Q: The target is a DUF6950 domain-containing protein, and the site mixes aromatic loop residues and exposed backbone with small helical side chains. How does a nanobody cover the greasy parts while satisfying the polar ones?

The target sequence is MTRFSFWRPALAAYFDSVKDREFAWGTHDCALFSAGGVEAMTGIDFAAGYRGRYSSLAGGLRLLRAEGFATHADLAAKHFAEIHPSQAQVGDIAAIRADDAGLYALGLVQGARILFLSVEGGIGSSDLLSAERAFRI

The starting nanobody is QVQLQESGGGLVQAGGSLRLSCAASGSSLSSILVGWYRQAPGKLRELVAAIVPIGLTFYADSVKGRFTISRDNAKNTVYLQMNSLKAEDTAVYYCNAERATRGALYSYWGQGTQVTVSS

Computed backbone of the complex, before any changes:
Amino acid sequence: MTRFSFWRPALAAYFDSVKDREFAWGTHDCALFSAGGVEAMTGIDFAAGYRGRYSSLAGGLRLLRAEGFATHADLAAKHFAEIHPSQAQVGDIAAIRADDAGLYALGLVQGARILFLSVEGGIGSSDLLSAERAFRI
Amino acid sequence: QVQLQESGGGLVQAGGSLRLSCAASGSSLSSILVGWYRQAPGKLRELVAAIVPIGLTFYADSVKGRFTISRDNAKNTVYLQMNSLKAEDTAVYYCNAERATRGALYSYWGQGTQVTVSS
Repeated sequence: MTRFSFWRPALAAYFDSVKDREFAWGTHDCALFSAGGVEAMTGIDFAAGYRGRYSSLAGGLRLLRAEGFATHADLAAKHFAEIHPSQAQVGDIAAIRADDAGLYALGLVQGARILFLSVEGGIGSSDLLSAERAFRI
Repeated sequence: QVQLQESGGGLVQAGGSLRLSCAASGSSLSSILVGWYRQAPGKLRELVAAIVPIGLTFYADSVKGRFTISRDNAKNTVYLQMNSLKAEDTAVYYCNAERATRGALYSYWGQGTQVTVSS
């Protein structure tokens, strides 16, 4: 995937624009937070088919599974090359296991950290090397 | 692929306003980064304002608070509203579009429209 010339300031502006936005399934959640960052850098919204079409975690998972994806990390894998997390760079997508059932939280890589949207609200971070999967944007 | 046509330039007195239009054909602007650039005689081309697909905007420091970039997806057109114009805003204004793909970044330019600000 090729990014816009101004992808760095676009990503920075994206973080500023969502930093105070409230968590809401189907409009602003961990997957849609990450997809919004990718759209700011590339113009490609890998979550376009889901945005605004669910209002709960279960609703979002039903939409994913109806289209043949087990997780939203698998949705990202359809659109972007999978890479080892140790090779992820600023603006790439990383997936951290959210529970033992194999669900992932998606986030945007920022150096040694992954930025992700927390259910409690706000942008949290985790260590990049705790990610199980990563995708080149 | 993407063809861009600027319009709305002209002669205007200092303190006045102009609205530039960049109409696109051949592709939707909804997934494209659009920028306005300008080049004054003897100067390098410089970014004035840009808008990304998610609606975020960027401005050169010299035009912040005076210029506004906006997009009308229904008309496939990007606008630059220029208020409180100054003599130093005199330049040829160019529209640029960038399309990111899996393999390449494509860049398209309009032919430019002259803006002249008289004192």

A: It begins with L33, L47, P53 and A100 around target F4 and F6, while I54, L56 and F58 in CDR2 lie against the target's helices. Its CDR3 hydrogen-bonds to target T2 and S5. Numbering runs sequentially along each chain, without an antibody scheme. All structures and binding effects here are computed, with no experimental test.

Q: The starting design is our reference, the best so far. Round 1 changes S to E at position 31 and L to G at position 105. What happens?

A: S31 in CDR1 grazes target F4, T42 and G43, and L105 in CDR3 rests on target T2. The pair is predicted to be severely damaging. No reliable bound arrangement emerges, so either the added charge or the lost leucine could be responsible.

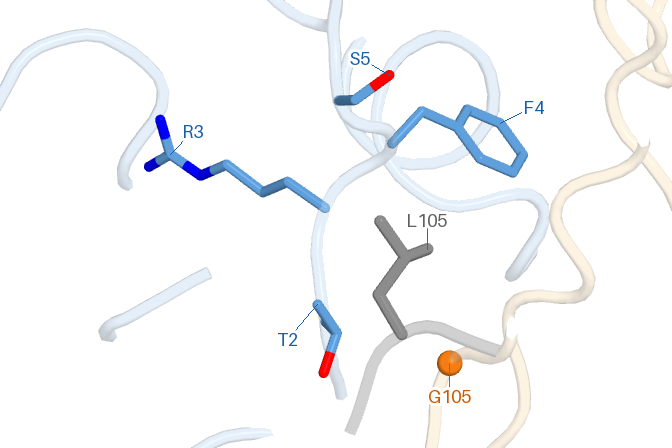
L to G at position 105 is shown near target T2, R3 and F4, with the old residue gray, the new orange and the target blue. The close-ups each come from a single predicted structure, whose polar contacts are dashed; the description keeps to bonds found in a majority of the models.

Q: Round 2 combines I to V at position 32, F to I at 58, T to I at 101 and L to V at 105. How does it fare?

A: I32 brushes target F4, F58 covers target P9, A10 and A13, and L105 meets target T2, to which binder T101 makes backbone hydrogen bonds. Predicted binding is reduced. V105 adds target R3, but I58 misses target A13, and binder positions 101 and 104 lose their hydrogen bonds to target T2. These losses plausibly contribute, though no change is isolated.

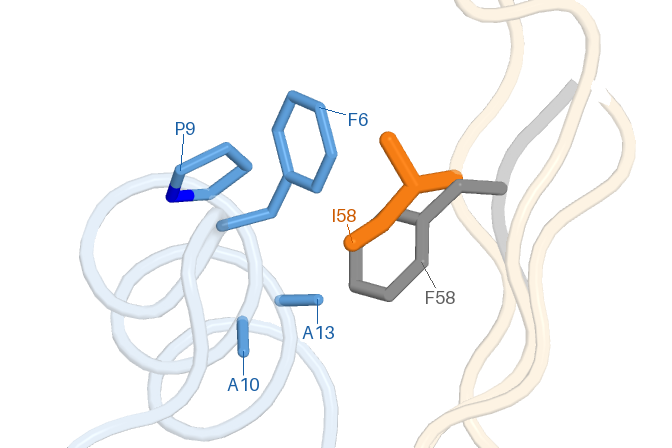
F to I at position 58 appears with target F6, P9, A10 and A13.

Q: What about round 3, V to T at position 52?

A: V52 in CDR2 only skims target A10 and A40. The change is predicted to be advantageous, and T52 enters the reference. It sits against target A10, while binder F58 trades target A13 for F6. Threonine is shaped like valine but carries a hydroxyl, which may let CDR2 settle differently.

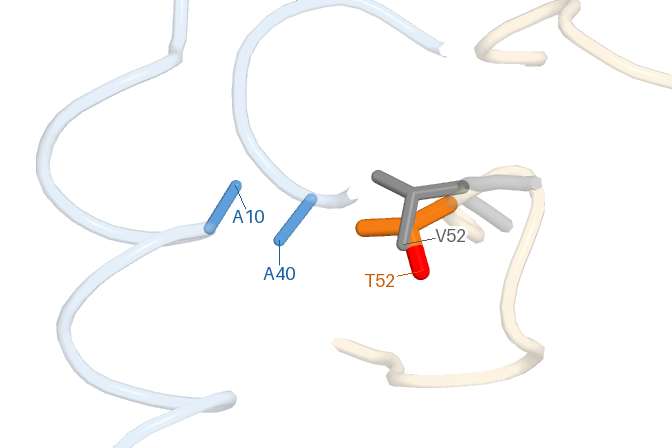
V to T at position 52 is drawn beside target A10 and A40.

Q: Round 4 changes L to R at position 56. What follows?

A: L56 lies across target A13 and Y14. Arginine is predicted to weaken binding greatly. The nanobody has no dependable placement, probably because a long, charged side chain suits this nonpolar helical patch poorly.

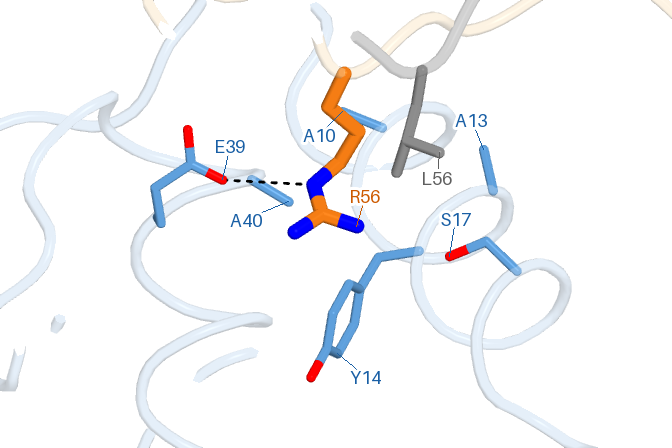
L to R at position 56 is shown with target A13, Y14 and S17.

Q: And round 5, I to P at position 54 with F to Y at 58?

A: I54 contacts target E39 and A40, and F58 covers target F6, P9 and A10. Predicted binding is sharply reduced, and the complex becomes uncertain. Proline may distort CDR2, or the tyrosine hydroxyl may fit badly against a nonpolar surface.

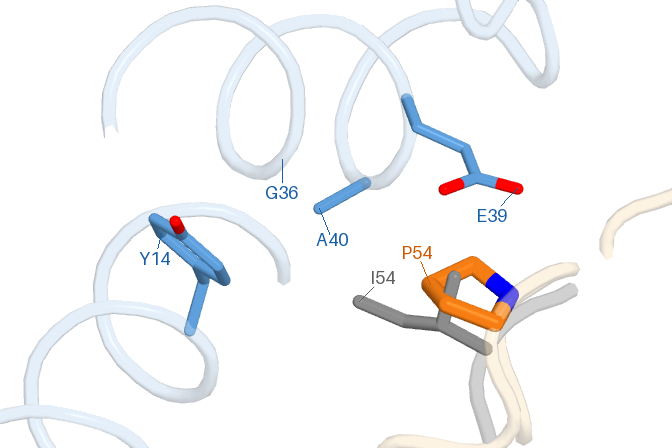
I to P at position 54 appears near target Y14, E39 and A40.

Q: Round 6 changes L to S at position 105. What is predicted?

A: In this reference, L105 leans on target F4. Serine is predicted to be highly damaging, leaving no trustworthy binding geometry. Since the change stands alone, it suggests that this position needs hydrophobic bulk, which would also fit round 1.

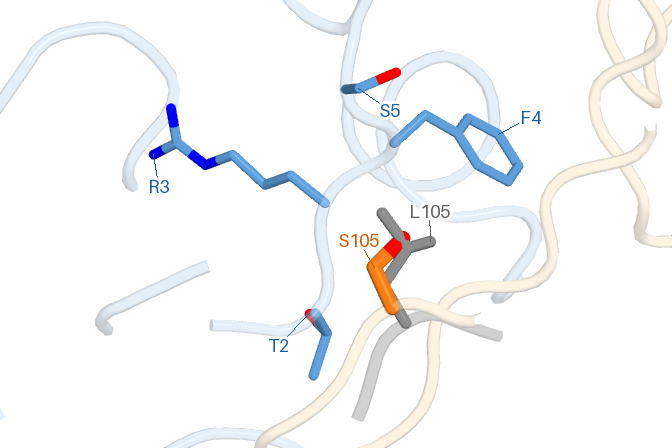
L to S at position 105 is drawn with target T2, R3 and F4.

Q: Round 7 brings S to L at position 31, A to P at 100, G to D at 103 and A to G at 104. What is the effect?

A: S31 grazes target F4 and G43, and A100 sits on target F4 and T42. G103 skims target T2, to which binder A104 makes a backbone hydrogen bond. The set is predicted to weaken binding. P100 keeps its contacts, but L31 and D103 find no lasting partner, the hydrogen bond disappears, and binder T52 loosens from target A10. Altered CDR3 flexibility is one possible cause.

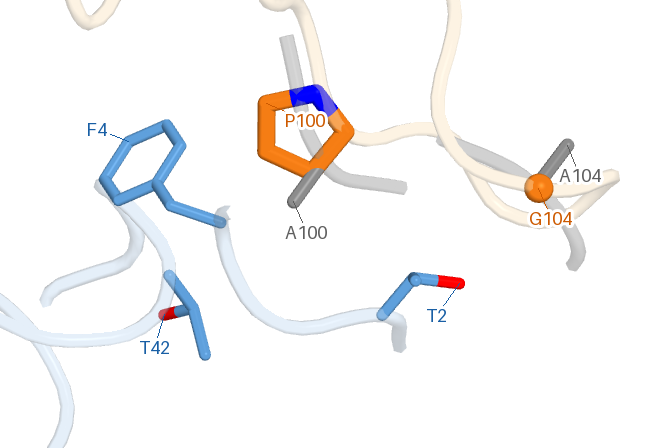
A to P at position 100 and A to G at 104 appear with target T2, F4 and T42.

Q: How about round 8, I to P at position 32 and L to F at 33?

A: Both face target F4, I32 lightly and L33 closely. The pair is predicted to be tolerated, with binding about unchanged, so the reference stays. F33 reaches target F4 and F6, while P32 has no stable contact. The extra aromatic contact may be worth little, or the proline may offset it.

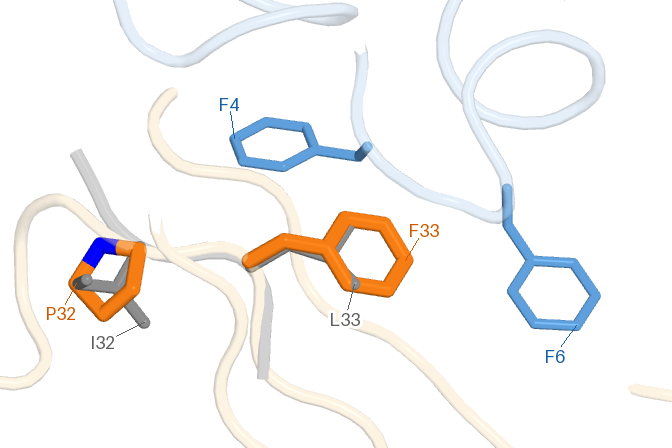
L to F at position 33 and I to P at 32 are shown with target F4 and F6.

Q: Round 9 pairs R to T at position 102 with L to I at 105. What comes of it?

A: R102 shares a backbone-to-backbone hydrogen bond with target M1, and L105 rests on target F4. Predicted binding is greatly reduced. I105 contacts target T2 and F4, but T102 loses the hydrogen bond and binder T52 eases off target A10. Both new residues branch next to the backbone, which might reshape CDR3.

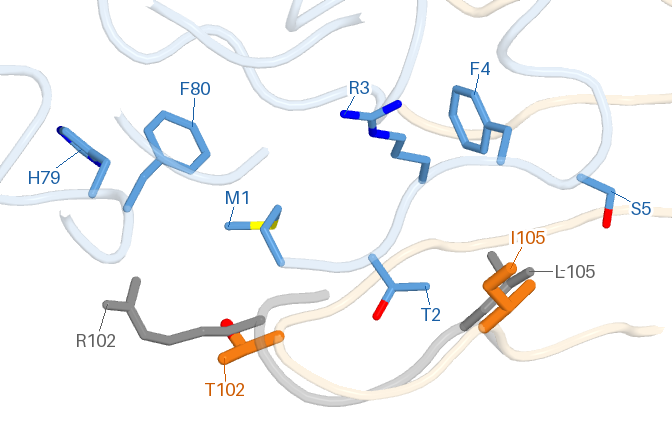
L to I at position 105 and R to T at 102 appear near target M1, T2 and F4.

Q: What of round 10, S to P at position 28 and I to Y at 32?

A: S28 has no persistent target contact, and I32 just brushes target F4. Together they are predicted to strengthen binding, and both join the reference. Neither new residue holds a target contact, and binder T52 and P53 loosen from target A10 and G43, respectively. The contacts do not explain the gain, though a better organized CDR1 is conceivable.

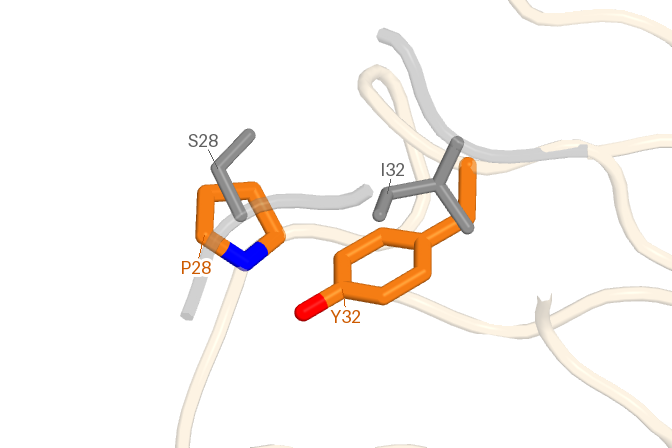
I to Y at position 32 and S to P at 28 are shown with no target residue close enough to draw.

Q: Round 11 changes L to N at position 33 and G to E at 103. How does that compare?

A: L33 lies against target F4, and G103 skims target T2. This pair is predicted to be damaging. N33 and E103 keep the same partners, so contacts alone give no explanation. A polar amide may be a poorer neighbor for the aromatic ring, or the loop may prefer glycine.

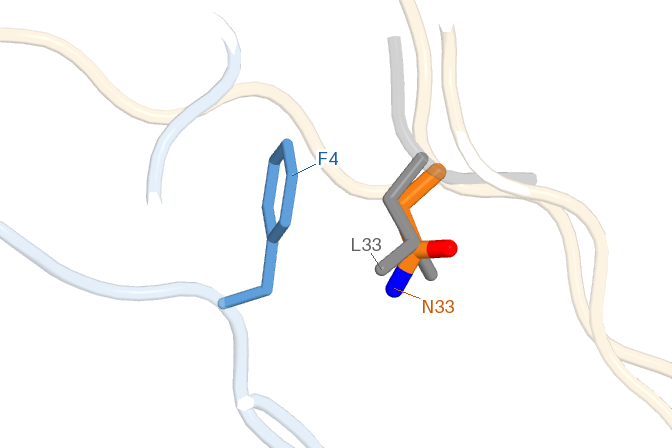
L to N at position 33 is drawn beside target F4.

Q: Round 12 combines L to F at position 33, R to L at 99, A to I at 100 and L to F at 105. What happens?

A: L33, A100 and L105 surround target F4, which binder R99 grazes, and A100 also meets target T42. Predicted binding is improved, and all four pass into the reference. I100 now spans target T2, R3, F4 and T42. F33 stays on target F4, L99 remains peripheral, and F105 lies on target T2. Fuller hydrophobic coverage probably helps, but no single change can take the credit.

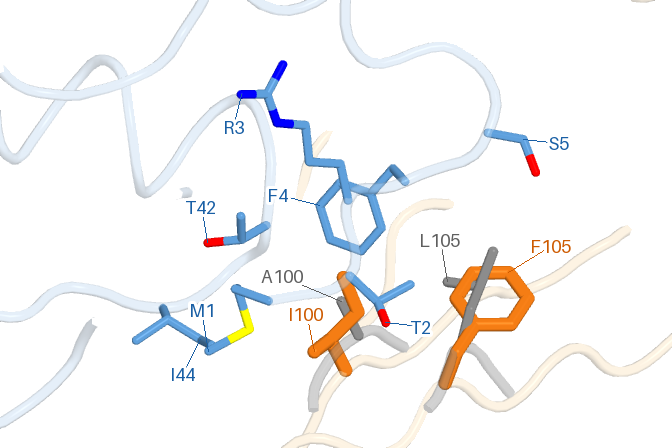
A to I at position 100 and L to F at 105 appear with target T2, R3, F4 and T42.

Q: And round 13, F to I at position 58 with E to H at 98?

A: F58 covers target F6, P9 and A10. E98 touches target F4 and hydrogen-bonds to both the backbone and side chain of target S5. The changes are predicted to weaken binding severely, and no convincing complex results. Losing the ring, the hydrogen-bonding carboxylate or both could account for it.

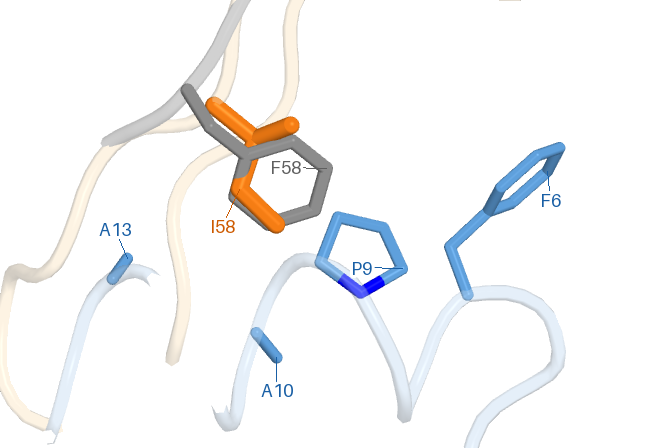
F to I at position 58 is overlaid on the reference pose near target F6, P9 and A10.

Q: Round 14 changes P to F at position 53 and T to S at 57. What is the outcome?

A: P53 sits against target F4, while T57 lightly meets target A13. Predicted binding is much reduced. F53 keeps target F4 and adds target E39 and G43, and S57 still skims target A13. These contacts do not account for the drop; proline's rigid ring may be needed to shape CDR2.

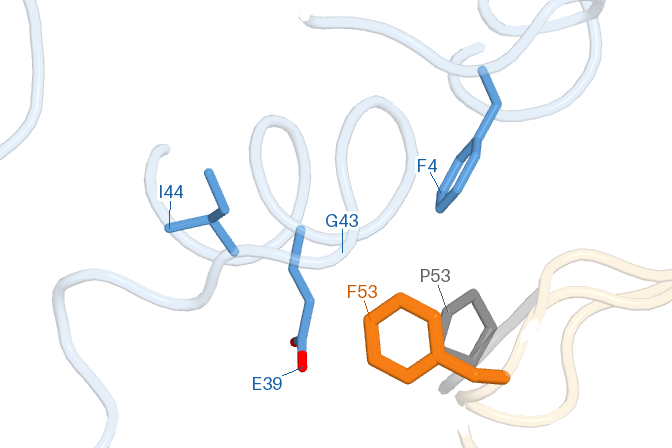
P to F at position 53 is shown among target F4, E39, G43 and I44.

Q: Round 15 has T to N at position 52, P to K at 53, F to L at 58 and G to D at 103. How does it fare?

A: T52 grazes target A10 and A40, and G103 target T2. P53 rests on target F4, and F58 on target F6, P9 and A10. The combination is predicted to be very damaging, with no clear docking position. Disturbing CDR2 in several places is a plausible cause.

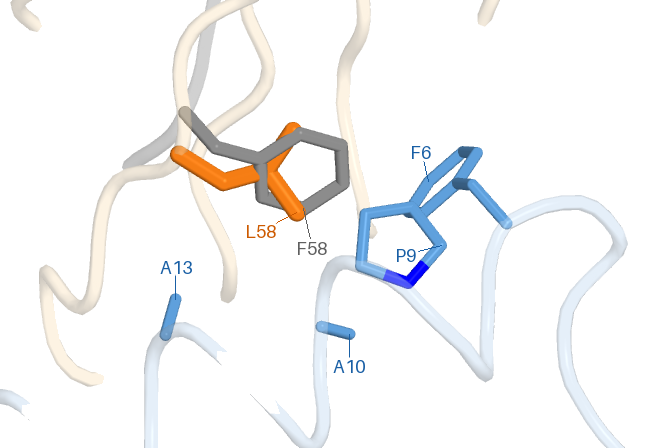
F to L at position 58 appears with target F6, P9, A10 and A13.

Q: What about round 16, with F to R at position 33, I to G at 54, L to I at 56 and G to Y at 103?

A: F33 contacts target F4, I54 meets target E39 and A40, L56 covers target A13 and Y14, and G103 brushes target T2. Predicted binding is steeply reduced. The nanobody cannot be placed reliably, perhaps because arginine brings charge to a greasy patch while glycine strips away a helix contact.

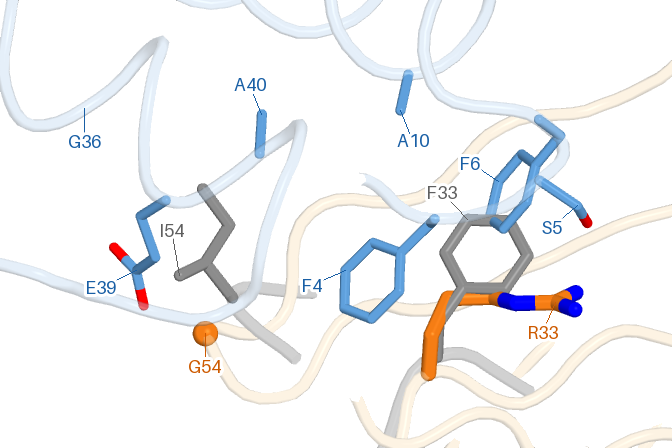
F to R at position 33 and I to G at 54 are drawn with target F4, F6, E39 and A40.

Q: Round 17 changes E to R at position 98 and I to L at 100. What is predicted?

A: E98 touches target F4 and hydrogen-bonds to target S5, while I100 spans target T2, R3, F4 and T42. The pair is predicted to weaken binding greatly, leaving the bound geometry unresolved. Arginine's side chain cannot accept hydrogen bonds as glutamate's does, a likely problem, although leucine's different shape may contribute.

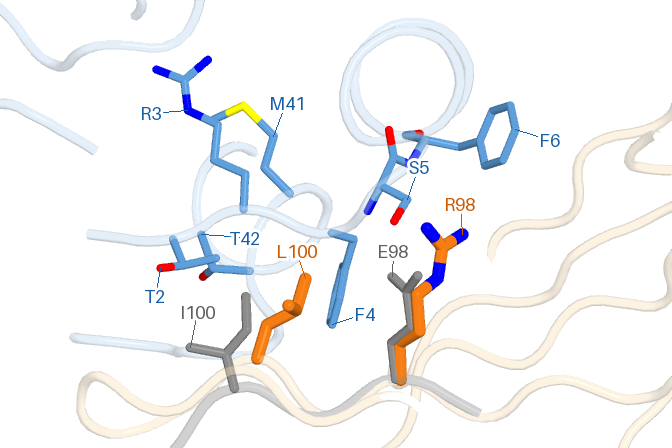
I to L at position 100 and E to R at 98 are overlaid on the reference pose near target F4, S5 and T42.

Q: Which design comes out best overall?

A: The reference from round 12, whose predicted binding is greatly improved over the start, with a confidently modeled interface. It carries P28, Y32, F33, T52, L99, I100 and F105.

Its sequence is QVQLQESGGGLVQAGGSLRLSCAASGSPLSSYFVGWYRQAPGKLRELVAAITPIGLTFYADSVKGRFTISRDNAKNTVYLQMNSLKAEDTAVYYCNAELITRGAFYSYWGQGTQVTVSS

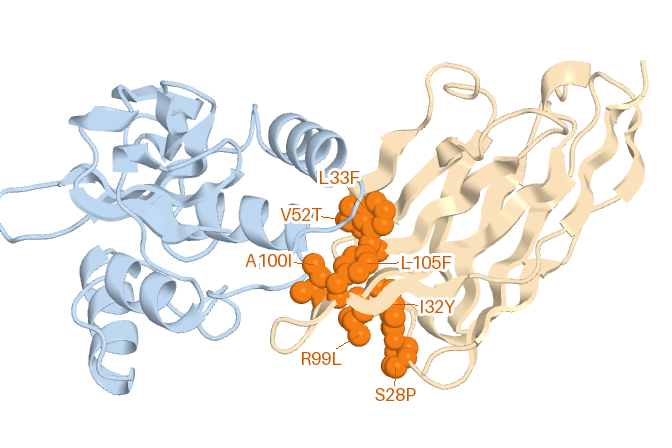
The final complex shows the target in pale blue and the binder in pale orange, with side chains that differ from the start as orange spheres.

Q: So what does this target want from a binder?

A: The predictions favor a hydrophobic surface around target F4 and F6. Binder F33, P53 and I100 meet the first ring, and F58 joins framework Y37 and L47 at the second. Aliphatic I54 and L56 cover the target's helices, aided by aromatic F58, while binder E98 supplies hydrogen-bond acceptors for target S5. A large nonpolar side chain is favored at binder position 105, as are threonine over valine at 52 and the P28 and Y32 pair away from the contact surface.

The clearest things to avoid are arginine at binder position 56 and serine at 105, each predicted to be very damaging alone. Replacing binder P53, I54, F58, E98 or G103 also looks risky, though that evidence comes only from combined changes. Overall, the predictions favor adding nonpolar coverage while preserving loop shape and the hydrogen bonds to target S5.